User: How can an antibody grip a site that mixes oily side chains, which favor burial, with charged ones, which are costly to bury without a partner? My target is the bacterial RNA-binding protein KhpA, and my binder is an antibody Fv.

Target: MAFKDLVEYLVTSLADHPREVVLTEREEDDTVILELKISTEDLGRIIGKNGNTINAIRTVIQTAASSTKKKVKLDVLS

Starting design: VH: QVQLVQSGAEVKKPGASVKVSCKAFGYTFTEYDIHWVRQAPGQGLEWVGWINKSGDRTRYAQKFQGRVTMTRDTSISTAYMELSRLRSDDTAVYYCARLEVTTNHRGFSWGQGTMVTVSS VL: DIQMTQSPSSVSASVGDRVTIACQASQYIDDLLNWYQQRPGKAPQLLIYKASNLKSGVPSRFSGSGSGTDFTLTINSLQPEDFATYYCQQLFDLPLTFGGGTKLEIK

Structure prediction before any mutation:
Amino acid sequence: MAFKDLVEYLVTSLADHPREVVLTEREEDDTVILELKISTEDLGRIIGKNGNTINAIRTVIQTAASSTKKKVKLDVLS
Amino acid sequence: QVQLVQSGAEVKKPGASVKVSCKAFGYTFTEYDIHWVRQAPGQGLEWVGWINKSGDRTRYAQKFQGRVTMTRDTSISTAYMELSRLRSDDTAVYYCARLEVTTNHRGFSWGQGTMVTVSS
Amino acid sequence: DIQMTQSPSSVSASVGDRVTIACQASQYIDDLLNWYQQRPGKAPQLLIYKASNLKSGVPSRFSGSGSGTDFTLTINSLQPEDFATYYCQQLFDLPLTFGGGTKLEIK
Repeated sequence: MAFKDLVEYLVTSLADHPREVVLTEREEDDTVILELKISTEDLGRIIGKNGNTINAIRTVIQTAASSTKKKVKLDVLS
Repeated sequence: QVQLVQSGAEVKKPGASVKVSCKAFGYTFTEYDIHWVRQAPGQGLEWVGWINKSGDRTRYAQKFQGRVTMTRDTSISTAYMELSRLRSDDTAVYYCARLEVTTNHRGFSWGQGTMVTVSS
Repeated sequence: DIQMTQSPSSVSASVGDRVTIACQASQYIDDLLNWYQQRPGKAPQLLIYKASNLKSGVPSRFSGSGSGTDFTLTINSLQPEDFATYYCQQLFDLPLTFGGGTKLEIK
């Protein structure tokens, strides 16, 4: 399962403006870097109180990455 | 390269309306939201409102609800803010701003400002 | 709305001093906080984004720190050109509100 597809599914399911979700992927060595751009109106919902929501998403993809020997980073662009 | 060029200074009487324009250069206009911020003489920055990149959603600070309208015209890469029923305390410099997001930069890119003076 | 409380409202300092400006958000904003410098008669200019990242071209004597609700801007070895007003801004949720400003006066 591609990490980009997983994050896109989760974020678009949570966002009020899913058509504005843009996710770009790049790879450095064994690290996949995902850069997430979303509607300004969705930042609070996607990040969550104390970062709880975004960190839950990070935990899911980091766990999925451990089975593939890849590292993953998710960066939310403001 | 990125520039927001605003219309010139305006002098208005109380009760009138003003429409400030903000023309964009050096980027794809339809990919970015536009914010409006004002600053009364000697005072701080006050967010007025926002229009999204497609122009179908706006939000205004509560104190401006019912008096401000923000629009954009993609054919000429121009955003507008219209403030009605002007009062003397609406005297301020009005800025348009684009929220610029790059790998090395996340913040407002500002227009030069438009002075609006409301006096009887 | 997220209220941004900035302190002090003004500070007077000498060239070479270290100055610290504080900004507190009324709720959690992660690290989505910017610092701007505004010279008289000019539009504000970005100094620091995402709490701690210097915009390209900003002197290294400027630094930012903090996350959550409490943030600081520090100017090390103050220079005459640092005379200006400084604003914090949260970018977490609309309206994208500003602190009240800190006017930095050079003795």

Expert: Each patch poses its own problem. The target's helices present nonpolar Leu43 and Ile47, acidic Glu20 and Glu41, and basic Arg58, while Asp75 through Ser78 run from a strand into the chain's end. Binder residues carry H: or L: for heavy or light chain, target residues have no prefix, and numbering is sequential along each chain. All structures and outcomes here come from computation, not experiment. Each variant is compared with the reference, the best design so far.

User: What do H:Trp50His and H:Arg57Ala do together?

Expert: They are predicted to weaken binding greatly. In the starting design, H:Trp50 lies against Glu41, while H:Arg57 hydrogen-bonds to His17 and forms salt bridges with Glu20 and Glu41. The variant has no reliable modelled placement. Lost charge pairing is a plausible cause, but the smaller ring may also matter.

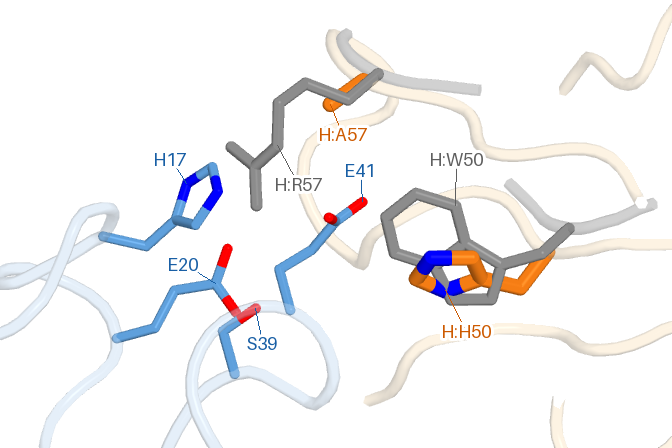
H:Trp50His and H:Arg57Ala near His17, Glu20, Ser39 and Glu41, with old side chains gray, new ones orange and target residues blue. The close-ups each come from a single predicted structure, whose polar contacts are dashed; the text goes by what most predictions agree on, which may be fewer bonds.

User: What about H:Lys53Ile?

Expert: Predicted binding is essentially unchanged, so the reference stays. The lysine touches Glu20, whereas isoleucine finds no lasting partner; elsewhere, H:Leu99 meets Ser78. The lysine's contact appears to contribute little.

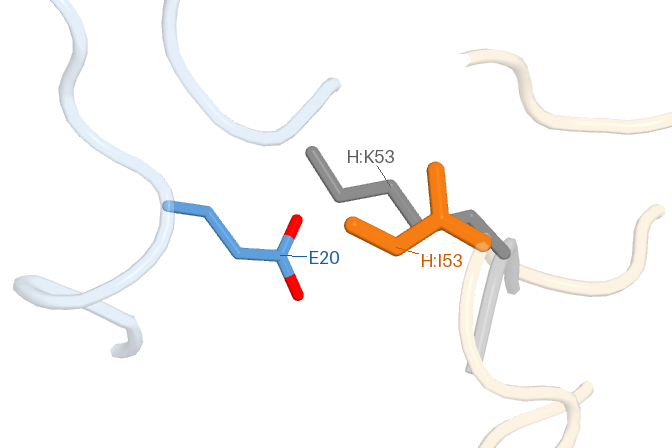
H:Lys53Ile shown with the target's Glu20.

User: And L:Leu94Glu?

Expert: This variant is far inferior by the score. Leucine rests against Thr40, and with glutamate the complex cannot be modelled with confidence. A likely explanation is that a carboxylate both spoils the packing and brings negative charge near Glu41.

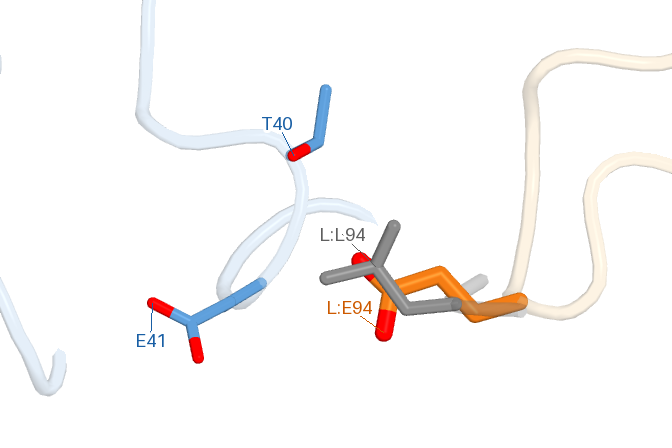
L:Leu94Glu beside the target's Thr40 and Glu41.

User: How does H:Lys53Tyr fare?

Expert: It is about level by the score and is not kept. Tyrosine touches Glu20 as lysine does, while H:Val101 loses contact with Ser78. This position in the second heavy-chain binding loop seems not to need a positive charge.

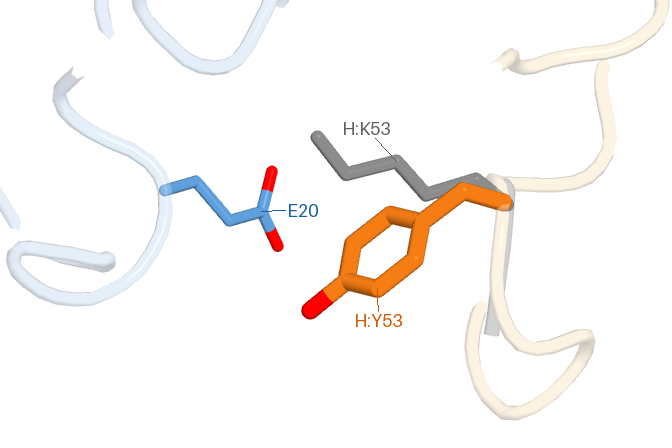
H:Lys53Tyr next to the target's Glu20.

User: What happens with L:Phe92Leu?

Expert: The variant is predicted to bind more tightly and becomes the reference. Phenylalanine, in the third light-chain loop, covers Gly44 and Ile47; leucine keeps both and adds Leu43. A branched side chain may fit this helical surface better than a flat ring. Elsewhere, L:Asp30 gains a salt bridge with Arg58, H:Arg57 loses its hydrogen bond to His17, and H:Lys53 approaches the similarly charged Lys37.

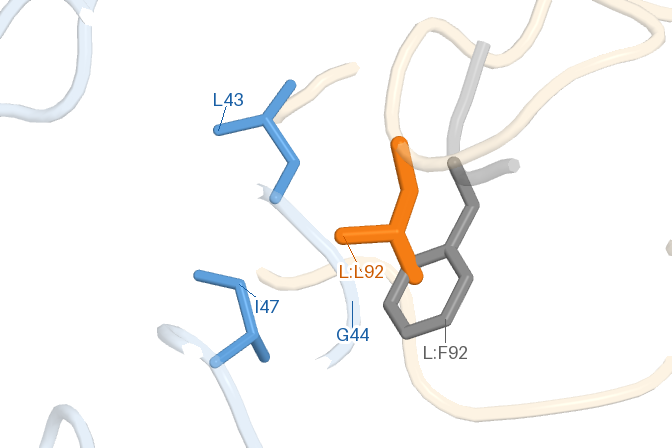
L:Phe92Leu against the target's Leu43, Gly44 and Ile47.

User: Suppose H:Lys53Pro comes with H:Arg106Tyr?

Expert: Binding is predicted to weaken sharply. In this reference H:Lys53 forms a salt bridge with Glu20, while proline makes no stable contact. H:Tyr106 keeps the arginine's contact with Leu77 and adds hydrogen bonds to Ser78. These contacts hardly explain the drop, since isoleucine also gives up Glu20 without penalty. Proline may strain its loop, but the pair leaves the cause unresolved.

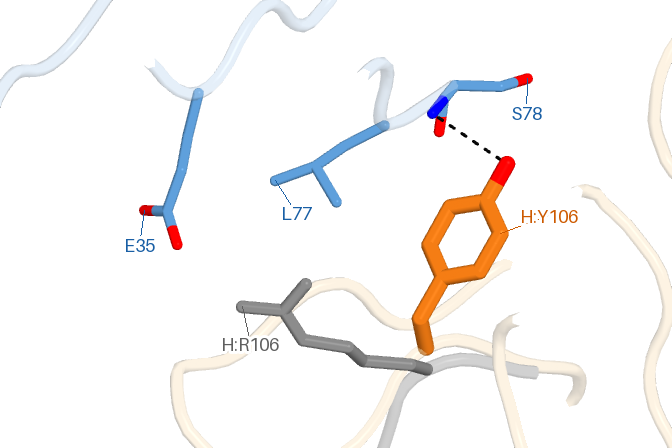
H:Arg106Tyr with the target's Glu35, Leu77 and Ser78.

User: What is the effect of H:Thr102Ser?

Expert: The score hardly moves, and threonine stays. Neither side chain engages the target steadily from this spot in the third heavy-chain loop. L:Leu32 gains contact with Ile47 and L:Lys50 pairs with Asp75, without evident benefit.

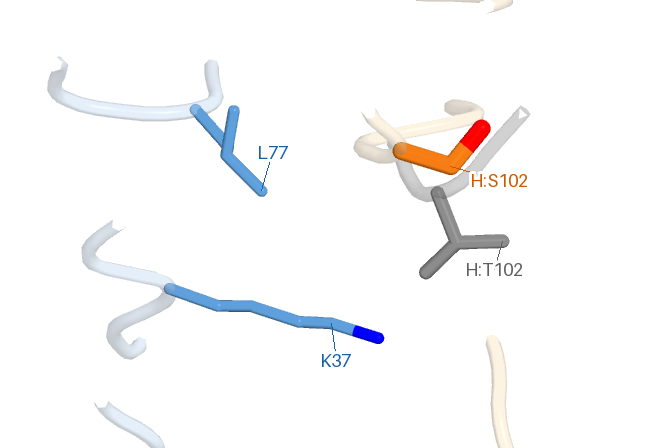
H:Thr102Ser shown with the target's Lys37 and Leu77.

User: And H:Arg57Gly together with L:Leu92Phe?

Expert: That variant is predicted to bind far more weakly. In the reference, H:Arg57 bridges Glu20 and Glu41, and L:Leu92 covers Leu43, Gly44 and Ile47; the variant yields no trustworthy arrangement to compare. Restoring phenylalanine undoes a favorable substitution, and glycine removes a charge and may loosen the loop, so both probably contribute.

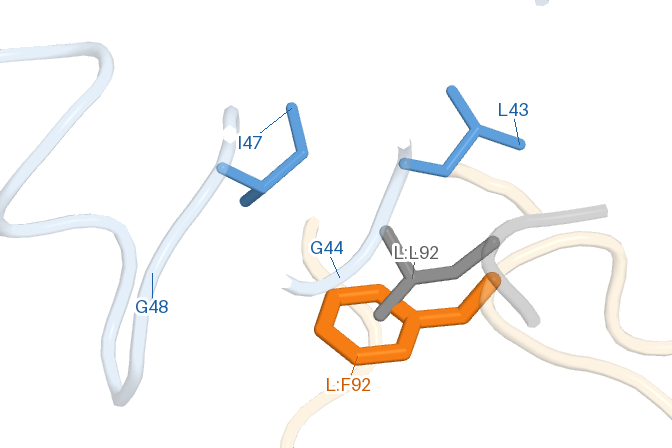
L:Leu92Phe near the target's Leu43, Gly44, Ile47 and Gly48.

User: What does L:Lys50Ile do?

Expert: It is predicted to weaken binding. Lysine, in the second light-chain loop, hydrogen-bonds to the backbone of Val76, while isoleucine makes no persistent contact. That strand presumably favors a long side chain able to donate a hydrogen bond.

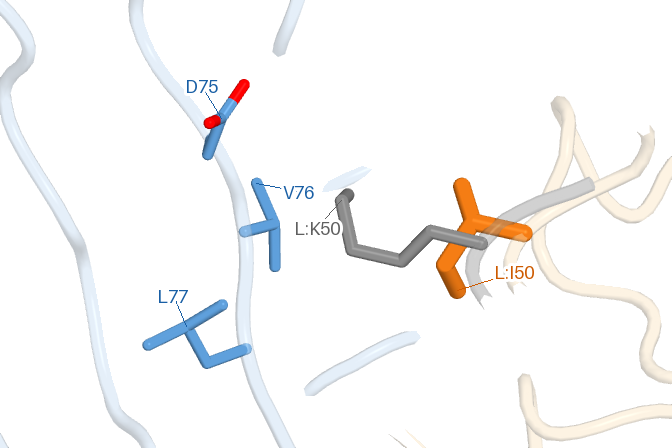
L:Lys50Ile with the target's Asp75, Val76 and Leu77.

User: How about L:Leu32Ile?

Expert: Predicted binding stays much the same, so leucine remains. It only grazes Leu43 and Val76, whereas isoleucine sits against Leu43 and Ile47. H:Arg106 gains hydrogen bonds to the backbone of Val76 and Leu77, but L:Lys50 loses its bond to Val76 and L:Asp30 leaves Ile47. The gains and losses may cancel.

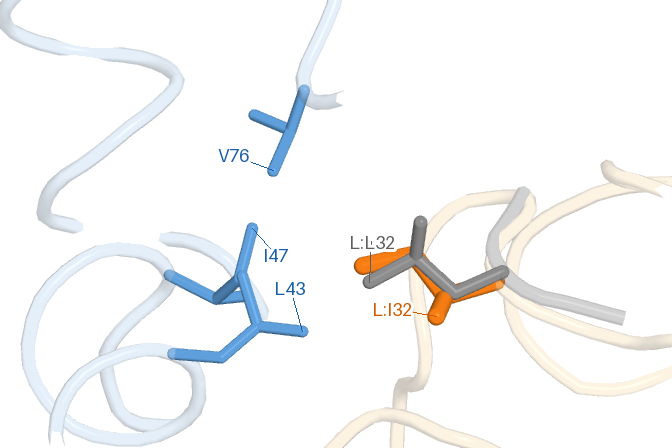
L:Leu32Ile beside the target's Leu43, Ile47 and Val76.

User: What if L:Asp30Glu is combined with L:Leu32Phe?

Expert: The pair is superior by the score, and both substitutions enter the reference. Where leucine skims the surface, L:Phe32 lies against Leu43, Ile47, Val76 and Ser78. L:Glu30 retains the aspartate's salt bridge with Arg58 but not its contact with Ile47, and H:Lys53 is no longer close to Lys37. The larger ring plausibly fills the nonpolar patch more completely, though neither substitution is tested alone.

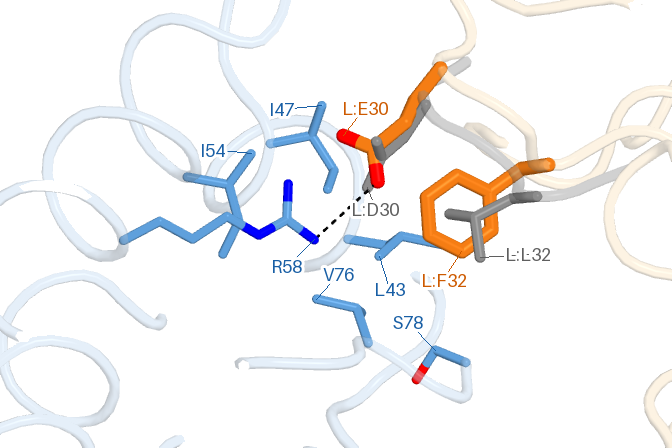
L:Asp30Glu and L:Leu32Phe among the target's Leu43, Ile47, Ile54, Arg58, Val76 and Ser78.

User: What comes of H:Arg57Asn with L:Leu94Thr?

Expert: This variant is predicted to bind more weakly. Asparagine hydrogen-bonds to Glu41 but cannot replace the arginine's salt bridges with Glu20 and Glu41. Threonine lacks the leucine's steady contact with Thr40, and H:Val101 parts from Leu77. Lost charge pairing, lost packing or both could be responsible.

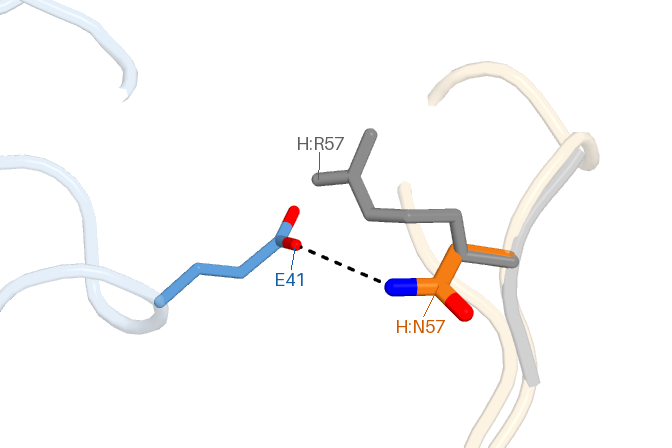
H:Arg57Asn near the target's Glu41, with the old binder superimposed on the new pose.

User: And L:Leu96Phe?

Expert: It roughly ties the reference by the score and is not carried forward. Leucine has no regular contact, whereas phenylalanine reaches Thr40, as H:Trp50 now does too. Added contact alone is apparently not enough.

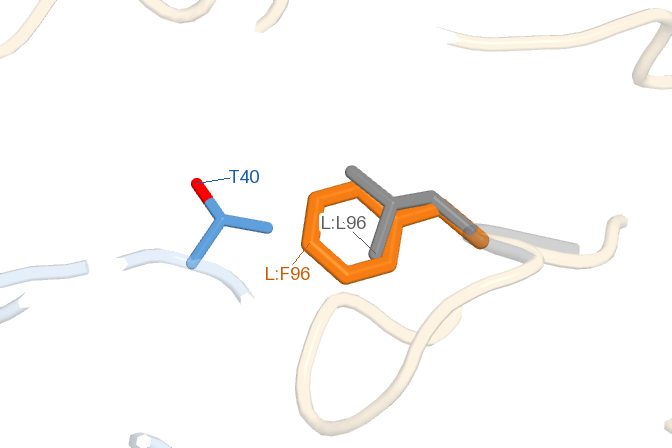
L:Leu96Phe next to the target's Thr40.

User: What does H:Leu99His change?

Expert: It is predicted to strengthen binding greatly, giving a new reference. Leucine only brushes Thr40, and histidine only brushes Thr40 and Ser78, so direct contacts do not explain the size of the gain. Elsewhere, H:Trp50 settles against Thr40, and the backbone of L:Leu92 hydrogen-bonds to that of Gly44. Histidine may act indirectly, adjusting how the two chains sit on the target.

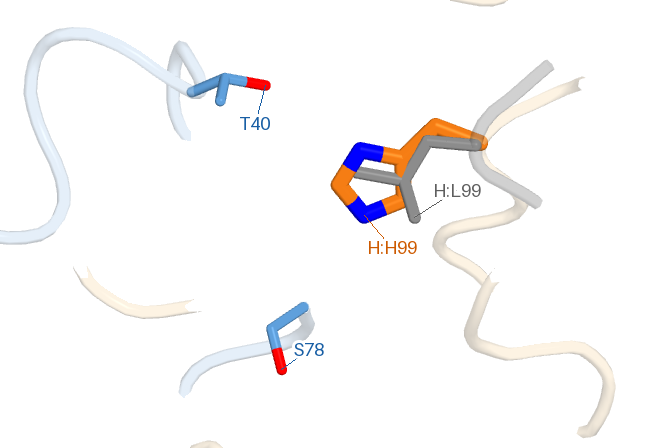
H:Leu99His with the target's Thr40 and Ser78.

User: How does H:Arg106Glu compare?

Expert: Predicted binding is about equal, and arginine stays. Its salt bridge with Asp75 gives way to glutamate's contacts with Leu77 and Ser78, including a hydrogen bond to the Ser78 backbone. H:His99 also closes on Ser78, while L:Lys50 loses its own salt bridge with Asp75. The new contacts may offset the lost charge pairs.

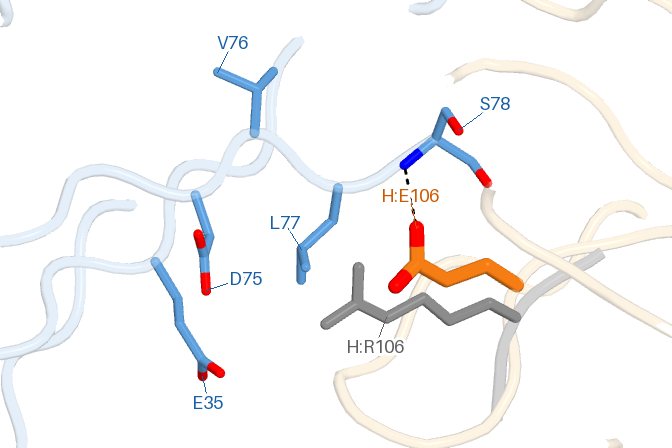
H:Arg106Glu near the target's Glu35, Asp75, Val76, Leu77 and Ser78.

User: Which design is best overall?

Expert: The one carrying L:Phe92Leu, L:Asp30Glu, L:Leu32Phe and H:Leu99His. It is far superior to the start by the score, and its interface is modelled with confidence.

Final design: VH: QVQLVQSGAEVKKPGASVKVSCKAFGYTFTEYDIHWVRQAPGQGLEWVGWINKSGDRTRYAQKFQGRVTMTRDTSISTAYMELSRLRSDDTAVYYCARHEVTTNHRGFSWGQGTMVTVSS VL: DIQMTQSPSSVSASVGDRVTIACQASQYIEDFLNWYQQRPGKAPQLLIYKASNLKSGVPSRFSGSGSGTDFTLTINSLQPEDFATYYCQQLLDLPLTFGGGTKLEIK

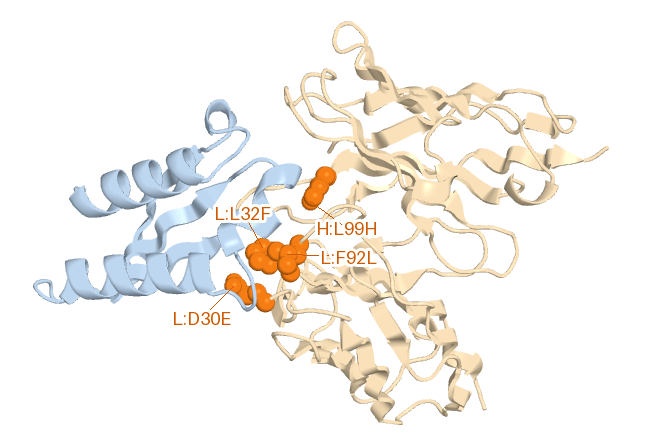
The final complex, with the target pale blue, the binder pale orange and side chains that differ from the start as orange spheres.

User: So what does this target want from a binder?

Expert: The predictions favor close nonpolar packing around Leu43, Gly44 and Ile47, with L:Leu92 preferred over phenylalanine. They also favor aromatic L:Phe32 on that patch in combination with acidic L:Glu30 opposite Arg58. Around Thr40 and the acidic Glu20 and Glu41, the favored design offers positive H:Arg57 and H:Arg59 and packs with H:Trp50 and L:Leu94, although only the leucine is tested alone. A hydrogen-bond donor such as L:Lys50 suits the strand at Asp75 and Val76, and H:His99 is strongly preferred to leucine despite little direct contact.

The predictions tolerate the single substitutions at H:Lys53, H:Thr102, H:Arg106 and L:Leu96 without rewarding them. They argue against an acid in place of L:Leu94, a nonpolar replacement for L:Lys50, the pairing of H:Lys53Pro with H:Arg106Tyr, and every tested combination that removes H:Arg57 from the acidic patch.